Side-chain replacements in a nanobody against a ketosteroid isomerase-like protein

The target was a ketosteroid isomerase-like protein from Geodermatophilus tzadiensis.

Target sequence: MGLEQLVVDFFGRVRAGDRVGARALWAPDAVWHITGSHHLTGDHRIDAYLDLLGEWFRDHPDYRGEWVSSQSHGDDFVVVHARTTGGDRPGTATVLLVYRVADGLLQEGWALFADPRYPA

Starting nanobody, numbered sequentially along the chain: QVQLQESGGGLVQAGDSLRLSCAASGRNFIVVLMGWFRQAPGKEREFVAASGIYTSYADSVKGRFTISRNNAKNTVYLQMNSLKPEDTAVYYCVAYTLERNPRTGNNILSEYWGQGTQVTVSS

Co-folded model of the target and the binder:
Amino acid sequence: MGLEQLVVDFFGRVRAGDRVGARALWAPDAVWHITGSHHLTGDHRIDAYLDLLGEWFRDHPDYRGEWVSSQSHGDDFVVVHARTTGGDRPGTATVLLVYRVADGLLQEGWALFADPRYPA
Amino acid sequence: QVQLQESGGGLVQAGDSLRLSCAASGRNFIVVLMGWFRQAPGKEREFVAASGIYTSYADSVKGRFTISRNNAKNTVYLQMNSLKPEDTAVYYCVAYTLERNPRTGNNILSEYWGQGTQVTVSS
């Protein structure tokens, strides 16, 4: 089963600037959750989240994400361990990304930052 | 490691067609998404087309360009019909792969770019 392939396809389209293709991988009512206690924390409709990502990468051309590892869990979750650099801070930040998949589409996602004050 | 090799560029007249190819070679990888970007002189790089779980196109090329893929050869093609002078650019192939780290067993996303192939459309 290619659950991780769905997430890789999504990441590739975001990096490529394929906003329409990136959106097509998500269910119509999909939601993204950002944990922590900063200005981006909360629940975002997927369209708002994708707009946020586009703005972020445009505003922070030095921002890089390194995919450290990923695994599928059960028949419906993908977990990605990533490290990020650049943006508004020095050093490396750790983030855990969790995706829920159903019916061949991304349904829900979480960004779990090790420091709850990030990414800002 | 994966290498990407583009081919098929050239100089043509407006209204002509060209077919670009990009082959991914290497070991122990799965190509998840392959696509094409282009960059005209003095302009930002722009998305053209991508083939993965779904196929998608930039608005500027819909109906004229067709992306297709041969998974057995890890090759993506871009059929460009009804070319216009504004299609003049260096066309880059990009691939996003899932690779297994043999030491850890973890999966890694990797991004590879081709060297680019020039397409020039004269009026």

Every structure and effect described here came from computation, not measurement.

Trial 1. Asn107His changed a CDR3 residue that hydrogen-bonded to the target's Glu4 and, through its backbone, to Trp67 and Ser70. The variant's predicted grip was far looser than before. It could not be placed reliably on the target, perhaps because a rigid ring fitted poorly where the backbones paired.

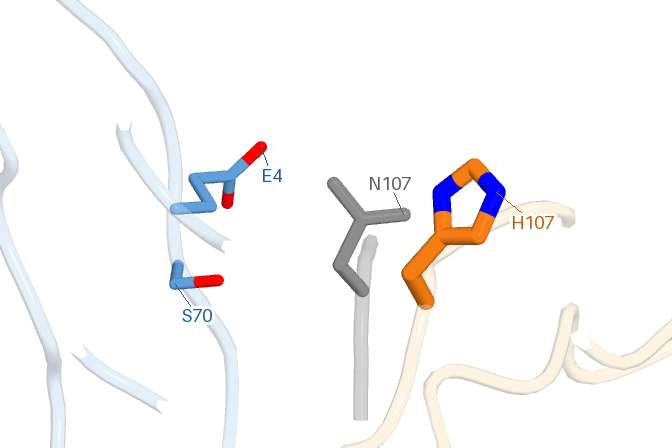
Asn107His overlaid on the earlier pose near Glu4 and Ser70, with the old side chain gray, the new one orange and target residues blue. Dashes in these pictures mark polar contacts in a single prediction; only those that persist from model to model count as bonds in the text.

Trial 2. Ile53Lys+Asn107His+Glu111Gln repeated that replacement and changed Ile53, which lay against the target's Leu6, Asp9 and Leu25, and Glu111, which grazed its Arg15. The parent sequence was by far the better predicted binder. No dependable pose emerged, and since His107 alone had done as much, the other replacements could not be judged.

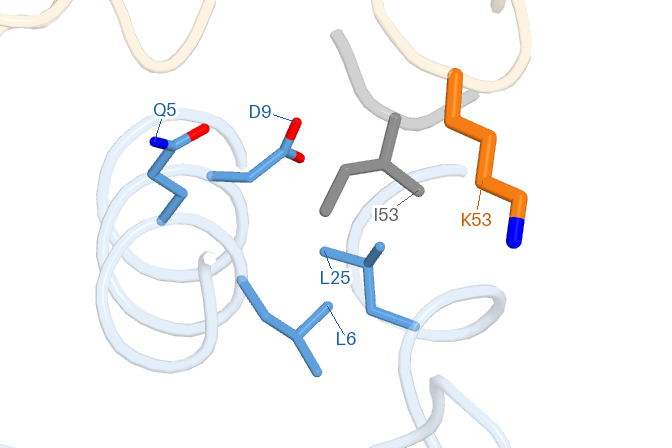
Ile53Lys overlaid on the earlier pose, with the target's Gln5, Leu6, Asp9 and Leu25.

Trial 3. Val32Gln+Leu33Pro+Ser56Ile altered three contacts with the target: Val32 on Gln5, Val8 and Asp9, Leu33 on Gly12 and Arg13, and Ser56 hydrogen-bonded to Arg13 and Asp18. The variant was predicted to bind much worse. Its placement was uncertain; proline might have distorted CDR1 and isoleucine lacked the hydroxyl, but neither effect was isolated.

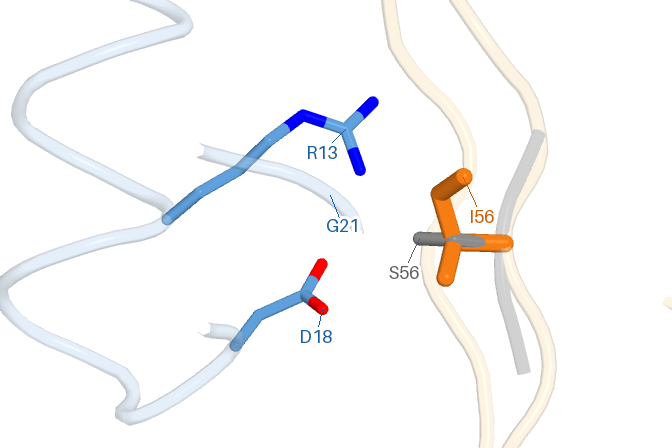
Ser56Ile beside the target's Arg13, Asp18 and Gly21.

Trial 4. Leu109Ala shortened a CDR3 side chain resting on the target's Val8, Phe11 and Trp67. This binder was expected to bind more avidly, and became the parent sequence. Alanine kept Val8 and Trp67 but gave up Phe11. Leucine may have crowded the patch, though the contacts alone did not explain the gain.

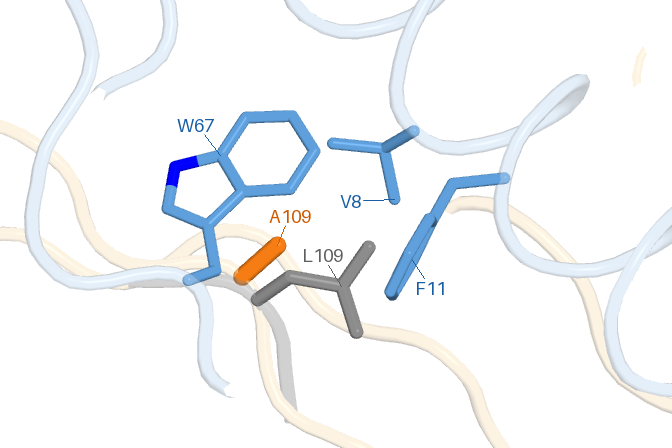
Leu109Ala with the target's Val8, Phe11 and Trp67.

Trial 5. Val32Asn+Gly52Asn put amides in place of Val32, on the target's first helix, and Gly52, which brushed its Asp9 and Arg13. The modelled complex weakened. Asn32 hydrogen-bonded to Gln5 and Asp9, and Asn52 to Asp9, but the binder's Ile53 lost Leu6 and Asp9, including a backbone hydrogen bond. The new bonds apparently did not repay the disturbance next door.

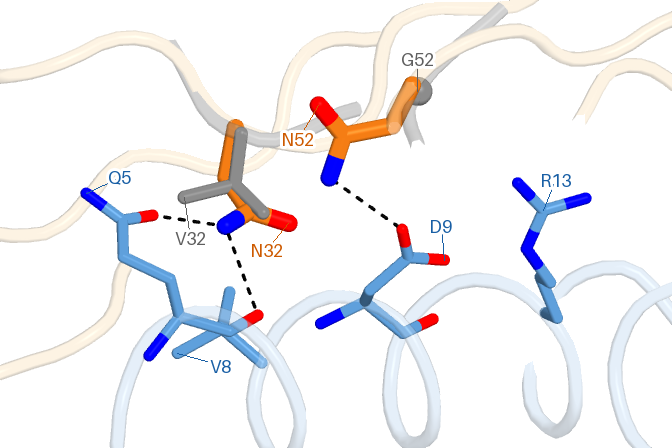
Val32Asn+Gly52Asn with the target's Gln5, Val8, Asp9 and Arg13.

Trial 6. Ile30Leu+Leu33Gly changed Ile30, just within reach of the target's Gln5, and Leu33, seated on its Gly12 and Arg13. The outcome was a large predicted loss of binding. No clear pose was found. Stripping away Leu33 seemed the likelier cause, since Ile30 touched so little.

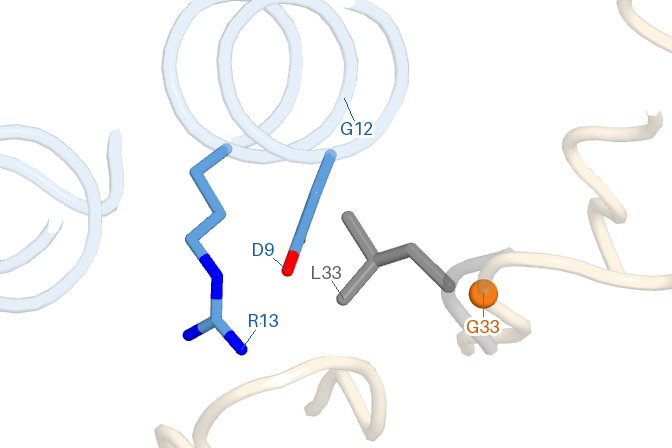
Leu33Gly with the target's Asp9, Gly12 and Arg13.

Trial 7. Leu33Val alone shortened the side chain lying on the target's Gly12 and Arg13. The computed grip was much looser. Valine touched Asp9 instead, and the binder's Phe47 lost the target's Ala16. A glycine leaves a hollow on a helix surface, and leucine probably had the reach to fill it where valine did not.

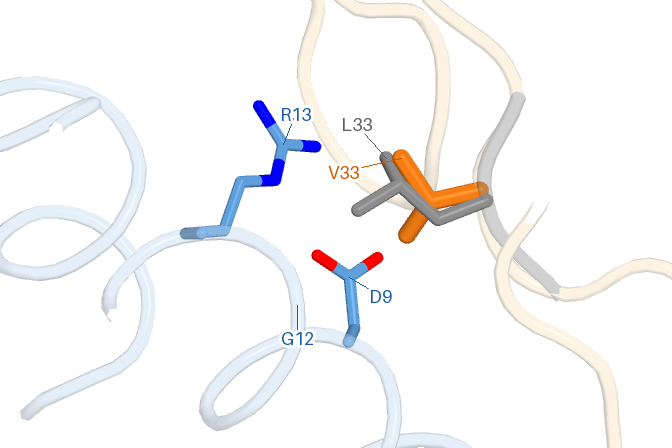
Leu33Val with the target's Asp9, Gly12 and Arg13.

Trial 8. Val32Lys placed a positive charge where valine met the target's Gln5, Val8 and Asp9. Of the two, the parent sequence was predicted to bind far better. Lysine formed no salt bridge with Asp9 and lost that contact altogether. The binder's Phe47 gained Gly17, but Ile53, Leu98 and Ala109 lost Leu25, Glu4 and Val8 respectively, suggesting that the long side chain unsettled the whole interface.

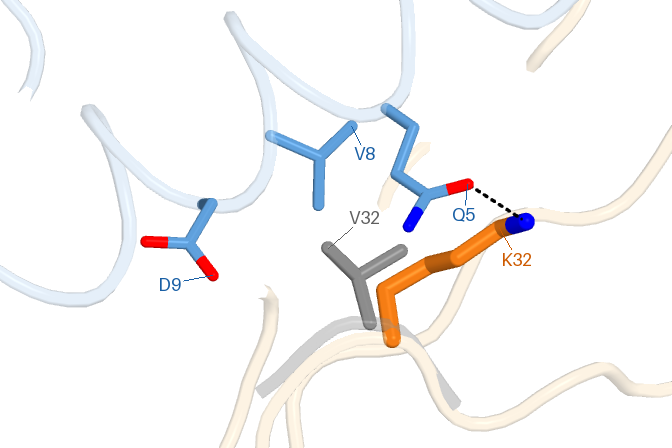
Val32Lys with the target's Gln5, Val8 and Asp9.

Trial 9. Ile53Arg+Asn107Leu replaced Ile53, then touching the target's Met1, Leu6, Asp9 and Leu25, and Asn107, bonded to its Glu4 and Ser70. The variant was predicted to bind better and became the parent sequence. Arg53 kept Leu25 and the backbone bond to Asp9, and reached out to hydrogen-bond with the backbone of Gly104. Leu107 lay against Met1 and Glu4 and added a second bond to Ser70 through its backbone. Either could have supplied the gain.

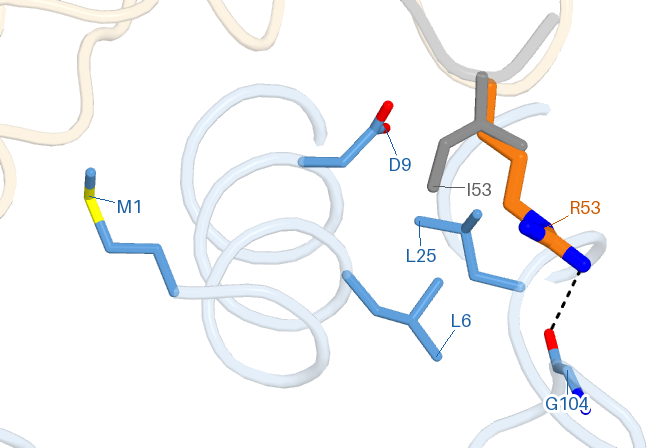
Ile53Arg with the target's Met1, Leu6, Asp9, Leu25 and Gly104.

Trial 10. Leu33Arg+Leu98Phe+Glu111Trp enlarged Leu33, on the target's Gly12 and Arg13, Leu98, on its Met1, Glu4 and Gln5, and Glu111, now salt-bridged to its Arg15. This binder was expected to bind far less avidly. It found no convincing pose, and added bulk, charge repulsion or the missing salt bridge could each have contributed.

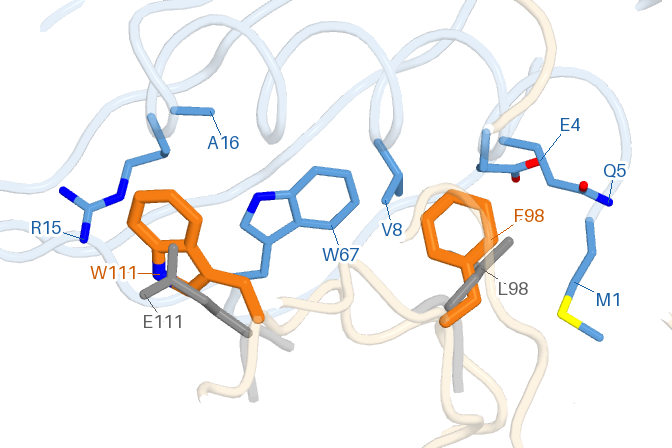
Leu98Phe+Glu111Trp overlaid on the earlier pose, with target residues including Glu4, Gln5, Val8 and Arg15.

Trial 11. Leu33Arg+Glu111Ser changed two of the same residues, the partners of the target's Arg13 and Arg15, while sparing Leu98. The predicted complex weakened sharply. Again the pose was unresolved, so the two aromatics were not needed for such a loss. Putting arginine beside Arg13 while removing the acid near Arg15 probably suited this basic patch badly.

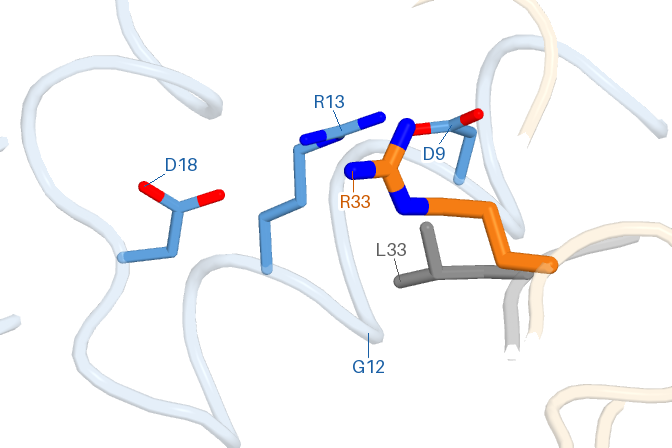
Leu33Arg overlaid on the earlier pose, with the target's Asp9, Gly12, Arg13 and Asp18.

Trial 12. Leu107Asn restored the original residue where leucine touched the target's Met1, Glu4 and Ser70. The result was no real change in predicted binding, and the parent sequence stayed. Asparagine traded Met1 and one Ser70 bond for a hydrogen bond to Glu4, keeping the backbone pairing. With these two similarly sized residues interchangeable, the gain in trial 9 pointed to Arg53.

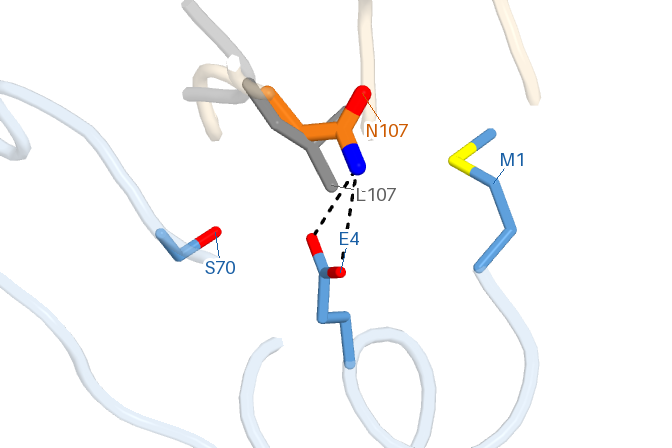
Leu107Asn with the target's Met1, Glu4 and Ser70.

Trial 13. Gly52Ser+Tyr54Asn+Ser56Ala reworked CDR2, where Gly52 skimmed the target's Asp9 and Arg13, Tyr54 covered its Ala24 and Leu25, and Ser56 bonded to its Arg13 and Asp18. The modelled grip was far looser. No pose could be trusted. Losing the hydroxyl at 56 was a plausible cause, as was crowding at 52.

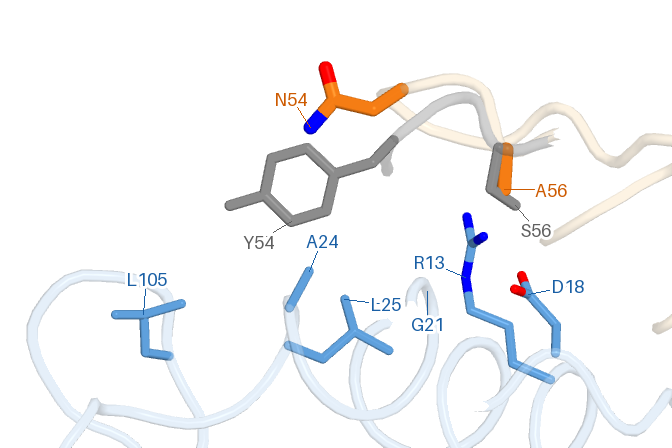
Tyr54Asn+Ser56Ala overlaid on the earlier pose, with target residues including Arg13, Asp18, Ala24 and Leu25.

Trial 14. Asn106Leu replaced a CDR3 amide that touched the target's Ser69 and hydrogen-bonded to the backbone of its Val68. The parent sequence was the better predicted binder. Leucine rested on Ser69 and Gln71 but could not make that bond, probably a poor exchange along a polar stretch of strand.

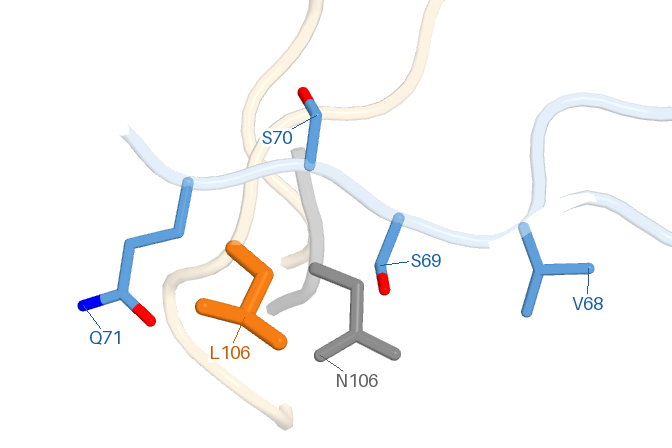
Asn106Leu with the target's Val68, Ser69, Ser70 and Gln71.

Trial 15. Tyr54Asn alone replaced the residue whose ring covered the target's Ala24 and Leu25 and whose backbone bonded to Arg13. The variant was predicted to bind about as well and was not carried forward. Only the backbone bond remained, so the ring seemed dispensable, shifting suspicion in trial 13 toward positions 52 and 56.

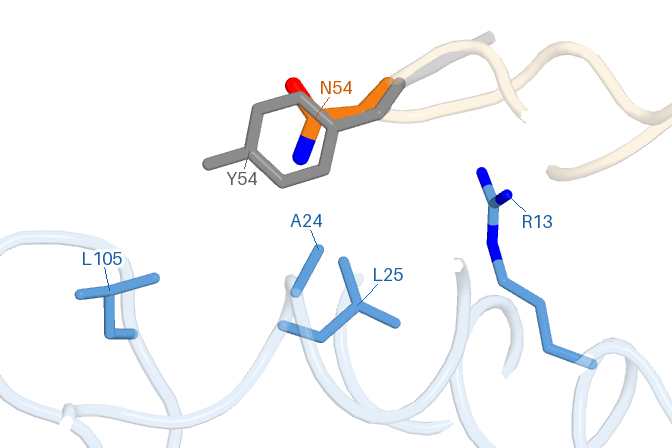
Tyr54Asn with the target's Arg13, Ala24, Leu25 and Leu105.

Trial 16. Arg53Lys+Leu98Ile changed Arg53, which spanned the target's Asp9, Leu25 and Gly104, and Leu98, on its Met1, Glu4 and Gln5. This binder was expected to bind less avidly. Lys53 kept both hydrogen bonds but packed against Leu6 instead of Gly104, Ile98 exchanged Met1 for Val8, and the binder's Leu107 lost one bond to Ser70. Shape seemed to matter, though at which position was unclear.

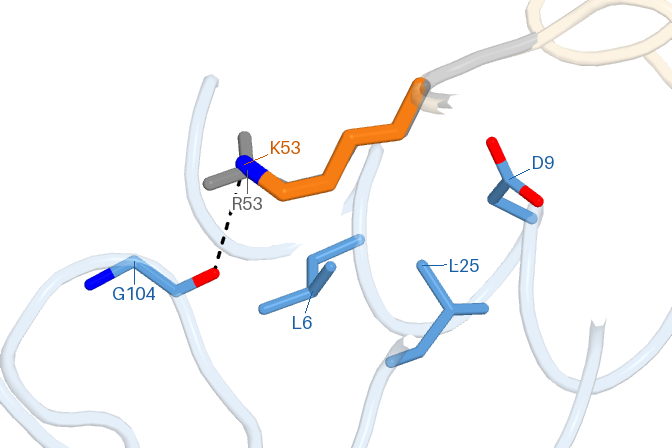
Arg53Lys with the target's Leu6, Asp9, Leu25 and Gly104.

Trial 17. Ser56Lys replaced the small hydroxyl side chain bonded to the target's Arg13 and Asp18. The computed complex weakened greatly, and no reliable pose remained. Although Asp18 offered an opposite charge, lysine was probably too long for the site and repelled by Arg13.

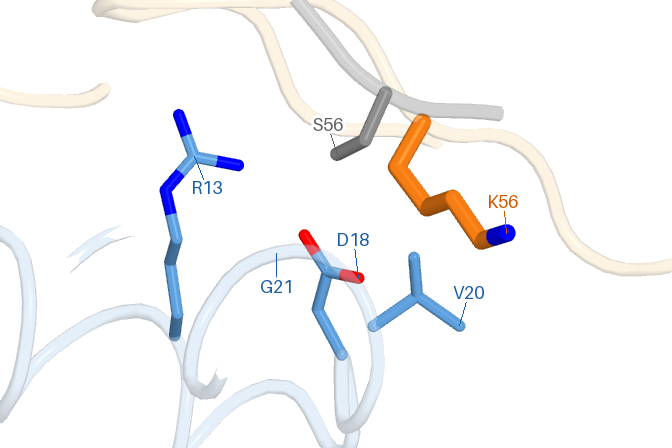
Ser56Lys with the target's Arg13, Asp18, Val20 and Gly21.

Trial 18. Ser56Thr+Leu107Asn+Ile108Val changed that same serine, Leu107 at the target's Met1, Glu4 and Ser70, and Ile108 on its Trp67. The outcome was a predicted gain in binding, and all three were kept. Thr56 retained both hydrogen bonds and added packing against Asp18, Asn107 bonded to Glu4 and Ser70, and Val108 only grazed Trp67 and Val68. The binder's Arg53 gained Met1 but no longer packed against Gly104. Since Leu107Asn alone had been neutral, Thr56, Val108 or the combination probably explained the gain.

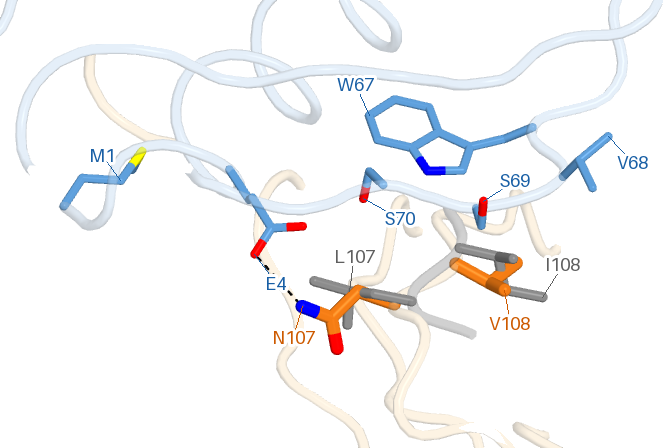
Leu107Asn+Ile108Val with the target's Met1, Glu4, Trp67, Val68, Ser69 and Ser70.

The best design was this last variant, carrying Ile53Arg+Ser56Thr+Ile108Val+Leu109Ala. It had a confidently modelled interface and was predicted to bind far better than the starting nanobody.

Final sequence: QVQLQESGGGLVQAGDSLRLSCAASGRNFIVVLMGWFRQAPGKEREFVAASGRYTTYADSVKGRFTISRNNAKNTVYLQMNSLKPEDTAVYYCVAYTLERNPRTGNNVASEYWGQGTQVTVSS

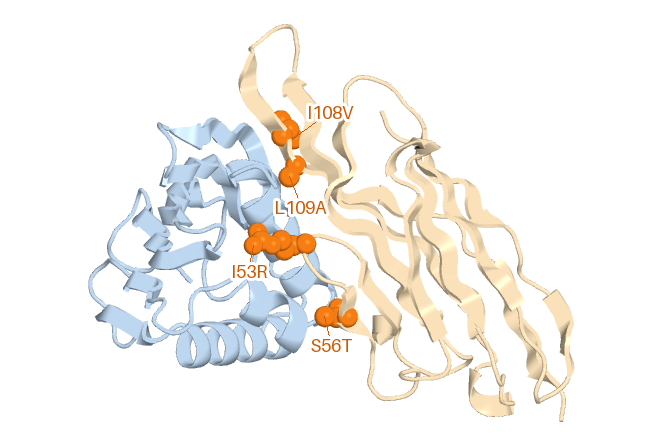
The final complex, with the target pale blue, the binder pale orange and side chains differing from the start as orange spheres.

Against the target's first helix, the predictions favored compact nonpolar side chains: binder Val32 on Gln5, Val8 and Asp9, Leu33 over Gly12, and a small Ala109 between Val8 and Trp67. In CDR2 they favored arginine at 53, reaching the target's Gly104 backbone, and serine or threonine at 56, bridging its Arg13 and Asp18, while the ring at 54 was optional. Along the target's strand, they favored an amide at 106 and asparagine or leucine at 107, with the backbone paired to Ser70. Binder Gly52, Leu98 and the Glu111 that paired with Arg15 looked worth keeping, although none was changed alone. The predictions argued against lysine at 32 or 56, leucine at 106, histidine at 107, and every tested departure from leucine at 33.